The target is a YabP/YqfC family sporulation protein from Oscillospiraceae.

Target sequence: MKRKIKQKIKETLAFPAEVIMDSPKIVLEANYNVWIENYIGIIEYSDKEVKVNTADFIVKITGESLLMDFVTNEDLSISGKITSVVYE

Starting nanobody, numbered sequentially along the chain: EVQLVESGGGLVQPGGSLRLSCAASGYISSFNLVGWYRQAPGKGREFVAAIINEDQLFYADSVKGRFTISRDNSKNTVYLQMNSLRAEDTAVYYCAALRRGSSSGGYWGQGTQVTVSS

This is the structural model for those sequences.
């Protein structure tokens, strides 16, 4: 799902607009997959640790054999043996 | 439909340099992730470096400061510049790519051997 058009909202308002950002949606499938929708960017990517920036917090995924299944400008999916998911 | 072909491997002395190339049959600008993995004899495949979303660069701790990943969209090629090579860098190096918008997994090359030995 695309983010709302925050730049256009900002440009059409008469007062300073706060950046409107959707909260991330995070789906865990057991301990082998994490799907994240509405992420801002990737801070760290390796086979042991992935850090993903979002509007609300950083999602830190720790594990073994971590691999990006797919990544778009709206969502991403990480598979592997996941040992922790921490919000920082 | 997409093929990745690595080249540039070989035998090199410790402290030496090599540049690996990965030529793609499809446009590399259509991939959200391009990267390098390696596999040493008797070990699992490990992450080396990646470019994600065109311009974010990530490296394994063991290669930071020594290896540089880059891409040239006009030549449809991904590179791995490897400097200050050590014996533990000996491995088969694989190019990997994930197509934008695809849920069908990624593509892997056949690999190129890098041997660091005196």
């Amino acid at each position: 799902m695309k983010r709302k058009i925050k730049q256009k909202i900002k440009e059409t308002l008469a007062f300073p607009a706060e950046v409107i950002m959707d909260s991330p949606k995070i789906v865990l499938e057991a301990n082998y997959n994490v799907w994240i929708e509405n992420y801002i960017g990737i801070i760290e990517y390796s086979d042991k640790e992935v850090k993903v920036n979002t509007a609300d917090f950083i999602v830190k995924i720790t594990g073994e054999s971590l691999l990006m299944d797919f990544v778009t400008n709206e969502d991403l999916s990480i598979s592997g043996k996941i040992t922790s998911v921490v919000y920082e | 439909e997409v093929q990745l072909v690595e080249s540039g491997g070989g035998l090199v002395q410790p402290g030496g340099s090599l540049r690996l190339s990965c030529a793609a049959s499809g446009y590399i600008s259509s991939f959200n992730l391009v990267g390098w993995y390696r596999q040493a004899p008797g070990k699992g495949r490990e992450f080396v470096a990646a470019i994600i979303n065109e311009d974010q660069l990530f490296y394994a701790d063991s290669v930071k400061g020594r290896f540089t990943i880059s891409r040239d969209n006009s030549k449809n090629t991904v590179y791995l510049q490897m400097n200050s090579l050590r014996a533990e860098d000996t491995a088969v190096y694989y190019c990997a790519a994930l197509r934008r918008g695809s849920s069908s997994g990624g593509y892997w090359g056949q690999g190129t051997q890098v041997t660091v030995s005196s």

All structures and outcomes here are computed, and none has been tested experimentally.

## Step 1: L33V, Y59W, G105K

The nanobody receives L33V in CDR1, Y59W in CDR2 and G105K in CDR3. The starting design has no well-defined position on the target, so the old residues have no known partners. The edits are predicted to destabilize the complex, and the placement stays uncertain. The starting sequence remains the working design.

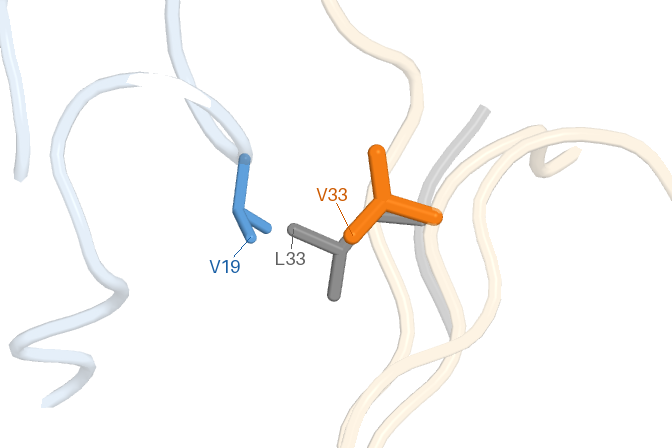
L33V near target V19, with the old binder overlaid on the new pose (old side chain gray, new orange, target residues blue). The close-ups each come from a single predicted structure, whose polar contacts are dashed; the text goes by what most predictions agree on, which may be fewer bonds.

## Step 2: N53I, F58Y, R100L

N53I and F58Y alter CDR2, while R100L removes a charge from CDR3, all at sites without established contacts. Together they are predicted to destabilize the complex and are dropped. The added hydrophobic surface finds no definite partner.

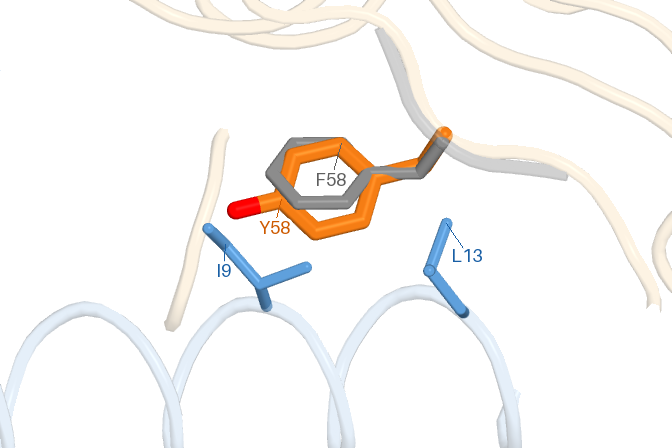
F58Y near target I9 and L13, with the old binder overlaid on the new pose.

## Step 3: L33D, F58R

L33D and F58R put charges in place of two hydrophobic residues whose partners are unknown. The prediction is a less stable complex, so neither is kept. Losing nonpolar surface may hurt, but no reliable structure shows this.

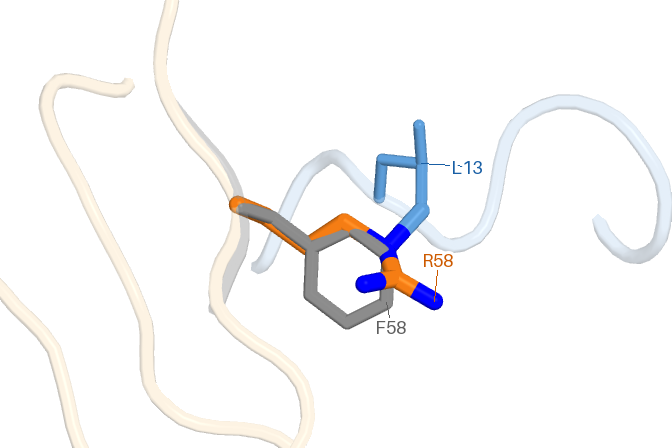
F58R near target L13, with the old binder overlaid on the new pose.

## Step 4: L33P, G101R

L33P restricts the CDR1 backbone, and G101R adds a long, positive side chain to CDR3. Neither old residue has a known contact. The pair is predicted to destabilize the complex and is discarded, with the placement too uncertain to suggest why.

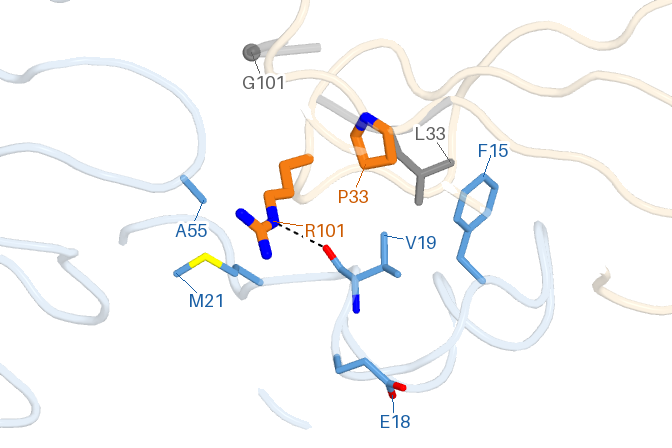
G101R and L33P with target F15, E18, V19, M21 and A55, the old binder overlaid on the new pose.

## Step 5: F58Y

F58Y alone adds a hydroxyl to a CDR2 ring with no assigned partner. This is predicted to destabilize the complex, so phenylalanine stays. There are no trustworthy contacts to explain the difference.

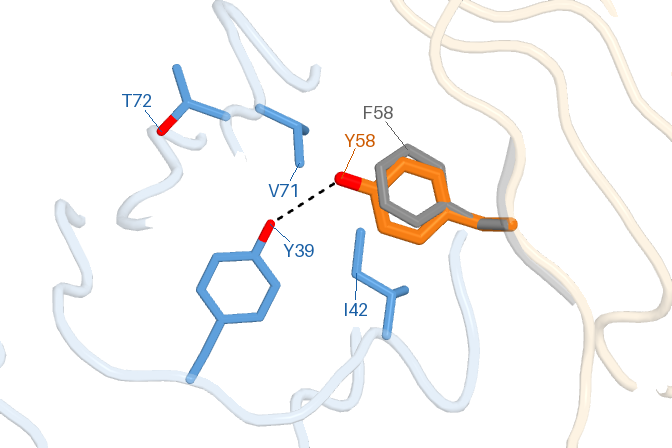
F58Y with target Y39, I42, V71 and T72, the old binder overlaid on the new pose.

## Step 6: Q56M, R99A, G106P

Q56M in CDR2 joins R99A and G106P in CDR3, again at sites without known contacts. The combination is predicted to stabilize the complex greatly and becomes the working design.

The nanobody now has a defined position, with M56 against target I42 and P106 against target L67. A99 makes no lasting contact. Proline may stiffen CDR3 in a useful shape, and removing arginine may relieve crowding, but the three contributions cannot be separated.

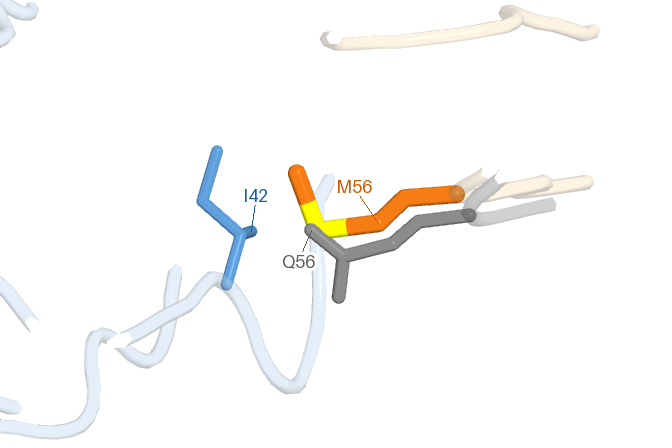
Q56M beside target I42.

## Step 7: I52T, L98A, G105L

I52T makes a CDR2 residue polar, while L98A and G105L redistribute bulk in CDR3. I52 rests against target I42, Y45 and V71, L98 lies on target M68, D69 and F70, and G105 grazes target D69.

A large destabilization is predicted, and the edits are dropped. The nanobody loses its defined position, plausibly because two hydrophobic contacts shrink at once. Leucine may also be too bulky at 105.

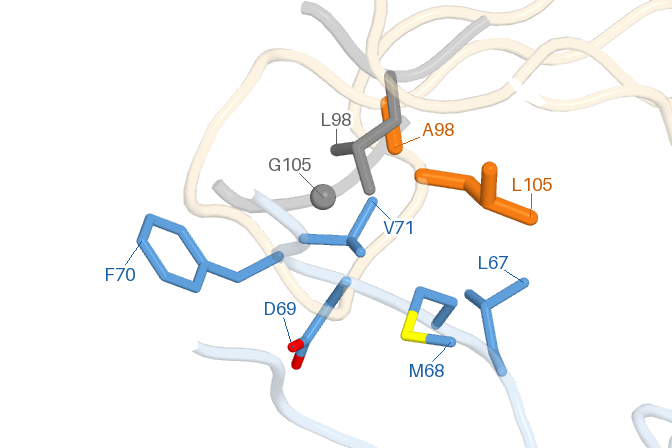
L98A and G105L with target L67, M68, D69, F70 and V71, the variant overlaid on the earlier pose.

## Step 8: S103R

S103R lengthens a CDR3 side chain that has no consistent contact with the target. It is predicted to stabilize the complex and enters the working design.

R103 lies along target F70 and T72 and forms a salt bridge with target D75. Arginine probably suits this spot because its hydrocarbon stem covers nonpolar surface while its charged tip reaches the carboxylate. Elsewhere, L33 gains target V71 and F47 gains a backbone hydrogen bond to target D47. N32, N53 and M56 lose contacts with target V71, Y39 and I42, respectively.

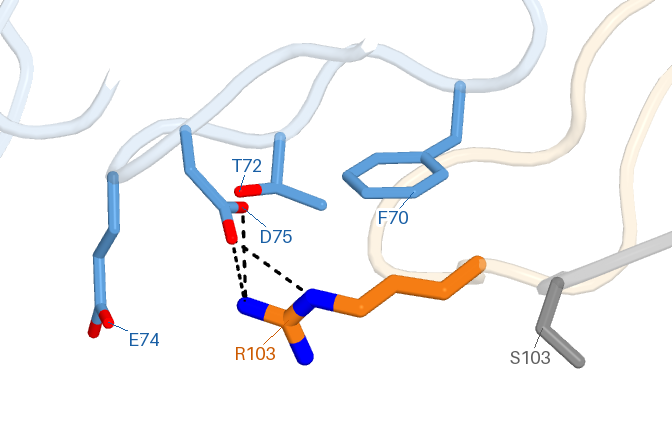
S103R with target F70, T72, E74 and D75.

## Step 9: F58S, P106V

F58S removes a ring that spans target I42, I43, E44 and Y45, and P106V replaces the proline touching target L67. These edits are predicted to destabilize the complex severely and are not kept. No clear placement survives, perhaps because serine cannot cover that strand and valine constrains the loop less than proline.

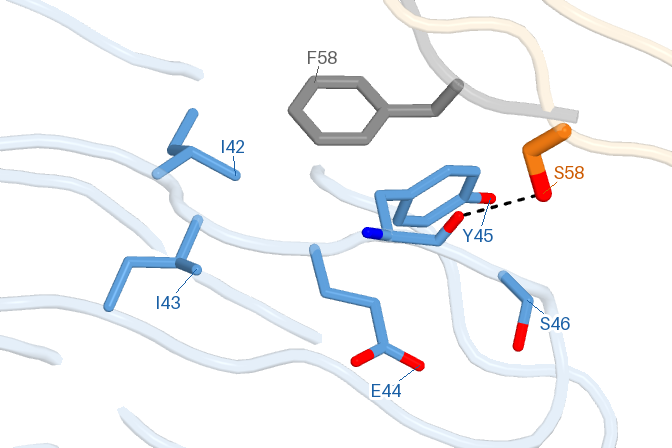
F58S with target I42, I43, E44, Y45 and S46.

## Step 10: F58I, L98V, G101A

F58I and L98V shrink the residues covering target I42 to Y45 and M68 to F70, respectively. G101A adds a methyl where CDR3 brushes target T72.

The complex is predicted to be far less stable, so the working design stands. The placement becomes uncertain although both 58 and 98 remain hydrophobic, suggesting that shape and reach matter too.

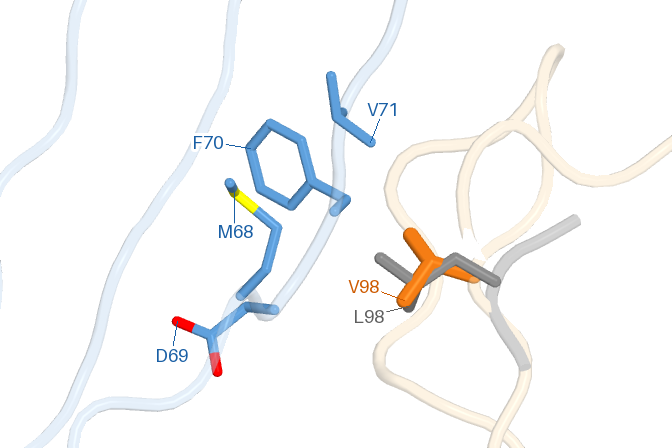
L98V with target M68, D69, F70 and V71.

## Step 11: F58L, R103F

F58L replaces the ring on target I42 to Y45. R103F replaces the arginine that touches target F70 and T72 and pairs with target D75.

Strong destabilization is predicted, and both are discarded. The nanobody again has no settled position. Phenylalanine cannot form the salt bridge, and leucine lacks a flat face, so either edit could be responsible.

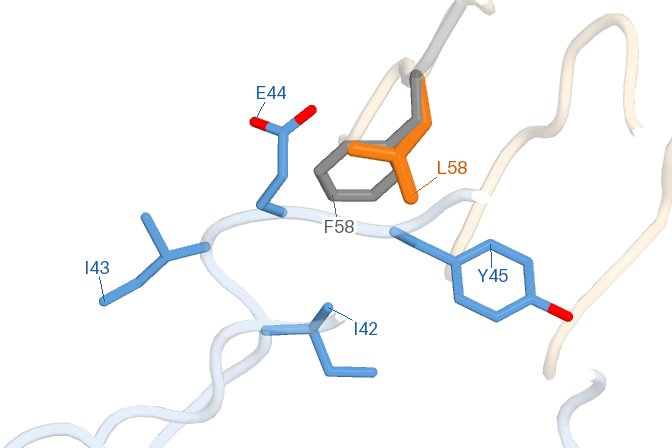
F58L with target I42, I43, E44 and Y45, the variant overlaid on the earlier pose.

## Step 12: L98V, P106Y

Within CDR3, L98V shortens the side chain on target M68, D69 and F70, and P106Y enlarges the one on target L67. The pair is predicted to destabilize the complex substantially and is set aside.

Y106 touches target L67 and M68 and forms hydrogen bonds with target Y45 and the M68 backbone. However, V98 no longer reaches target M68, and framework W108 loses target L67. The new bonds apparently cannot offset the disturbed packing or the loss of proline's rigidity.

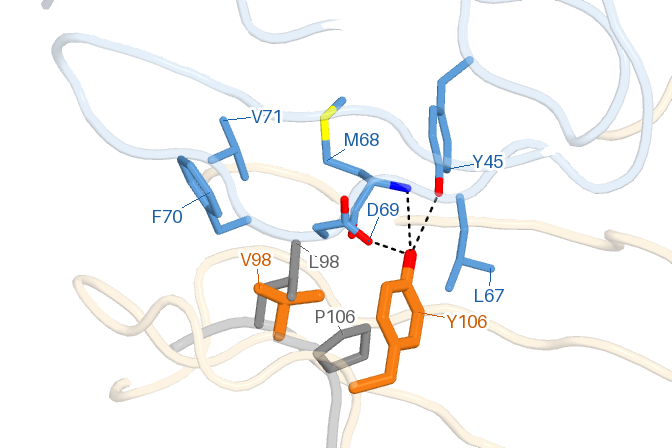
L98V and P106Y with target Y45, L67, M68, D69, F70 and V71.

## Step 13: N53L, M56Q

In CDR2, N53L replaces a residue without a lasting contact, and M56Q restores glutamine where methionine only skims target I42. The edits are predicted to stabilize the complex, and both are carried forward.

L53 settles against target V71 and T72, while Q56 remains peripheral. N32 and I52 also gain target V71, although L33 loses it and F58 loses target I43. Better nonpolar coverage around that valine is the likely benefit, but neither edit is tested alone.

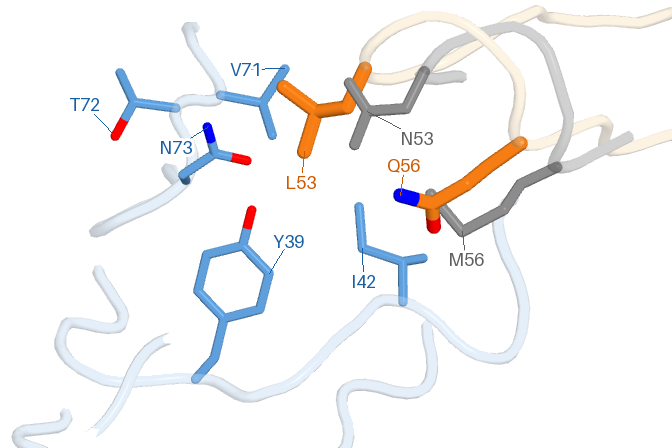
N53L and M56Q with target Y39, I42, V71, T72 and N73.

## Step 14: L53I, Q56T, F58E

L53I, Q56T and F58E all alter CDR2. L53 contacts target V71 and T72, Q56 lightly meets target I42, and F58 covers target I42, E44 and Y45.

This set is predicted to destabilize the complex sharply and is dropped. The defined placement disappears. One likely cause is that glutamate removes the ring and brings a negative charge near target E44, though the other edits may contribute.

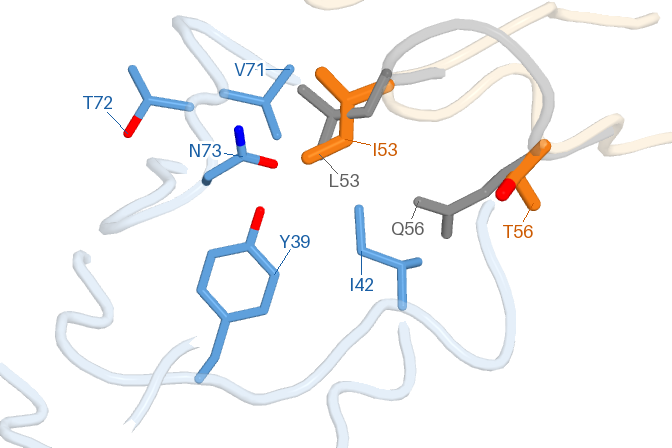
L53I and Q56T with target Y39, I42, V71, T72 and N73, the variant overlaid on the earlier pose.

## Step 15: N32Y, F58Y, L98I

N32Y replaces a CDR1 residue that touches target V71 and hydrogen-bonds to its backbone. F58Y and L98I modify the side chains on target I42, E44 and Y45 and on target M68 to F70, respectively. The predicted effect is destabilizing, and none is kept.

Y32 reaches target I42, M68 and V71 but lacks the hydrogen bond. Y58 trades target I42 for I43, and I98 loses target D69. Despite new hydrogen bonds from Q56 and G101, the neighbors L33, A50 and I52 each lose a contact, suggesting that the bulkier residues disrupt the fit.

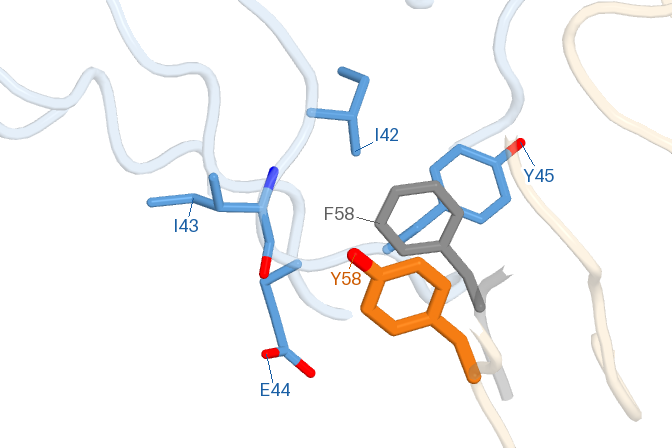
F58Y with target I42, I43, E44 and Y45.

## Step 16: N32G

N32G removes the side chain that touches target V71 and bonds to its backbone. Predicted stability is essentially unchanged, and the working design keeps N32.

G32 hardly reaches target V71, but G101 gains a backbone hydrogen bond to it, and I52 shifts from target V71 to M68. The R103 salt bridge and the G105 backbone bond to target D69 are lost. Rearrangement may compensate, though the contacts do not fully explain the tie.

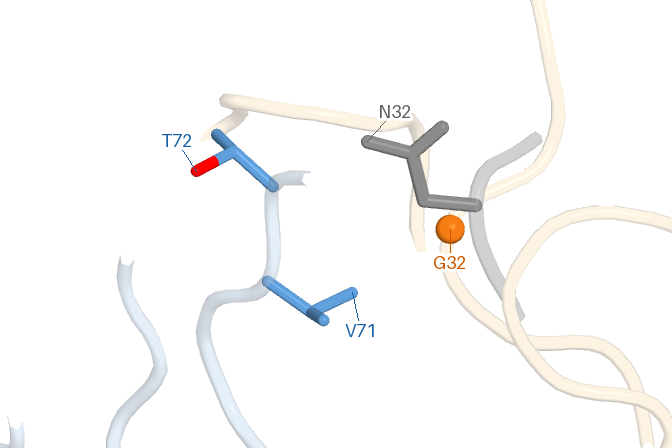
N32G with target V71 and T72.

## What the predictions favor

The best design comes from step 13 and is predicted to form a far more stable complex than the start. It carries N53L, R99A, S103R and G106P.

Its sequence: EVQLVESGGGLVQPGGSLRLSCAASGYISSFNLVGWYRQAPGKGREFVAAIILEDQLFYADSVKGRFTISRDNSKNTVYLQMNSLRAEDTAVYYCAALARGSRSGPYWGQGTQVTVSS

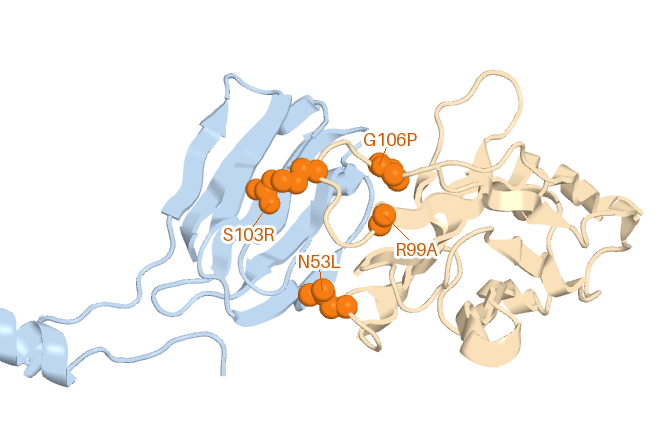
The final complex, with the target pale blue, the binder pale orange and side chains differing from the start as orange spheres.

The predictions favor close hydrophobic coverage of two target stretches, I42 to D47 and L67 to T72. On the first, F58 supplies an aromatic face, supported by I52, A50 and framework F47, while framework Y37 hydrogen-bonds to target Y45. L33 and I52 bridge the two stretches. On the second, leucines suit positions 53 and 98, and P106, Y37 and W108 gather around target L67.

At the edge, a long positive side chain at 103 is favored, pairing with target D75. G105 offers a backbone hydrogen bond to target D69, while the side chain at 32 appears dispensable.

The predictions argue against replacing F58 or P106, shortening or reshaping L98, and adding bulk at 32, although most of that evidence comes from combined edits. Extra hydrogen bonds do not appear worth gaining at the expense of hydrophobic fit.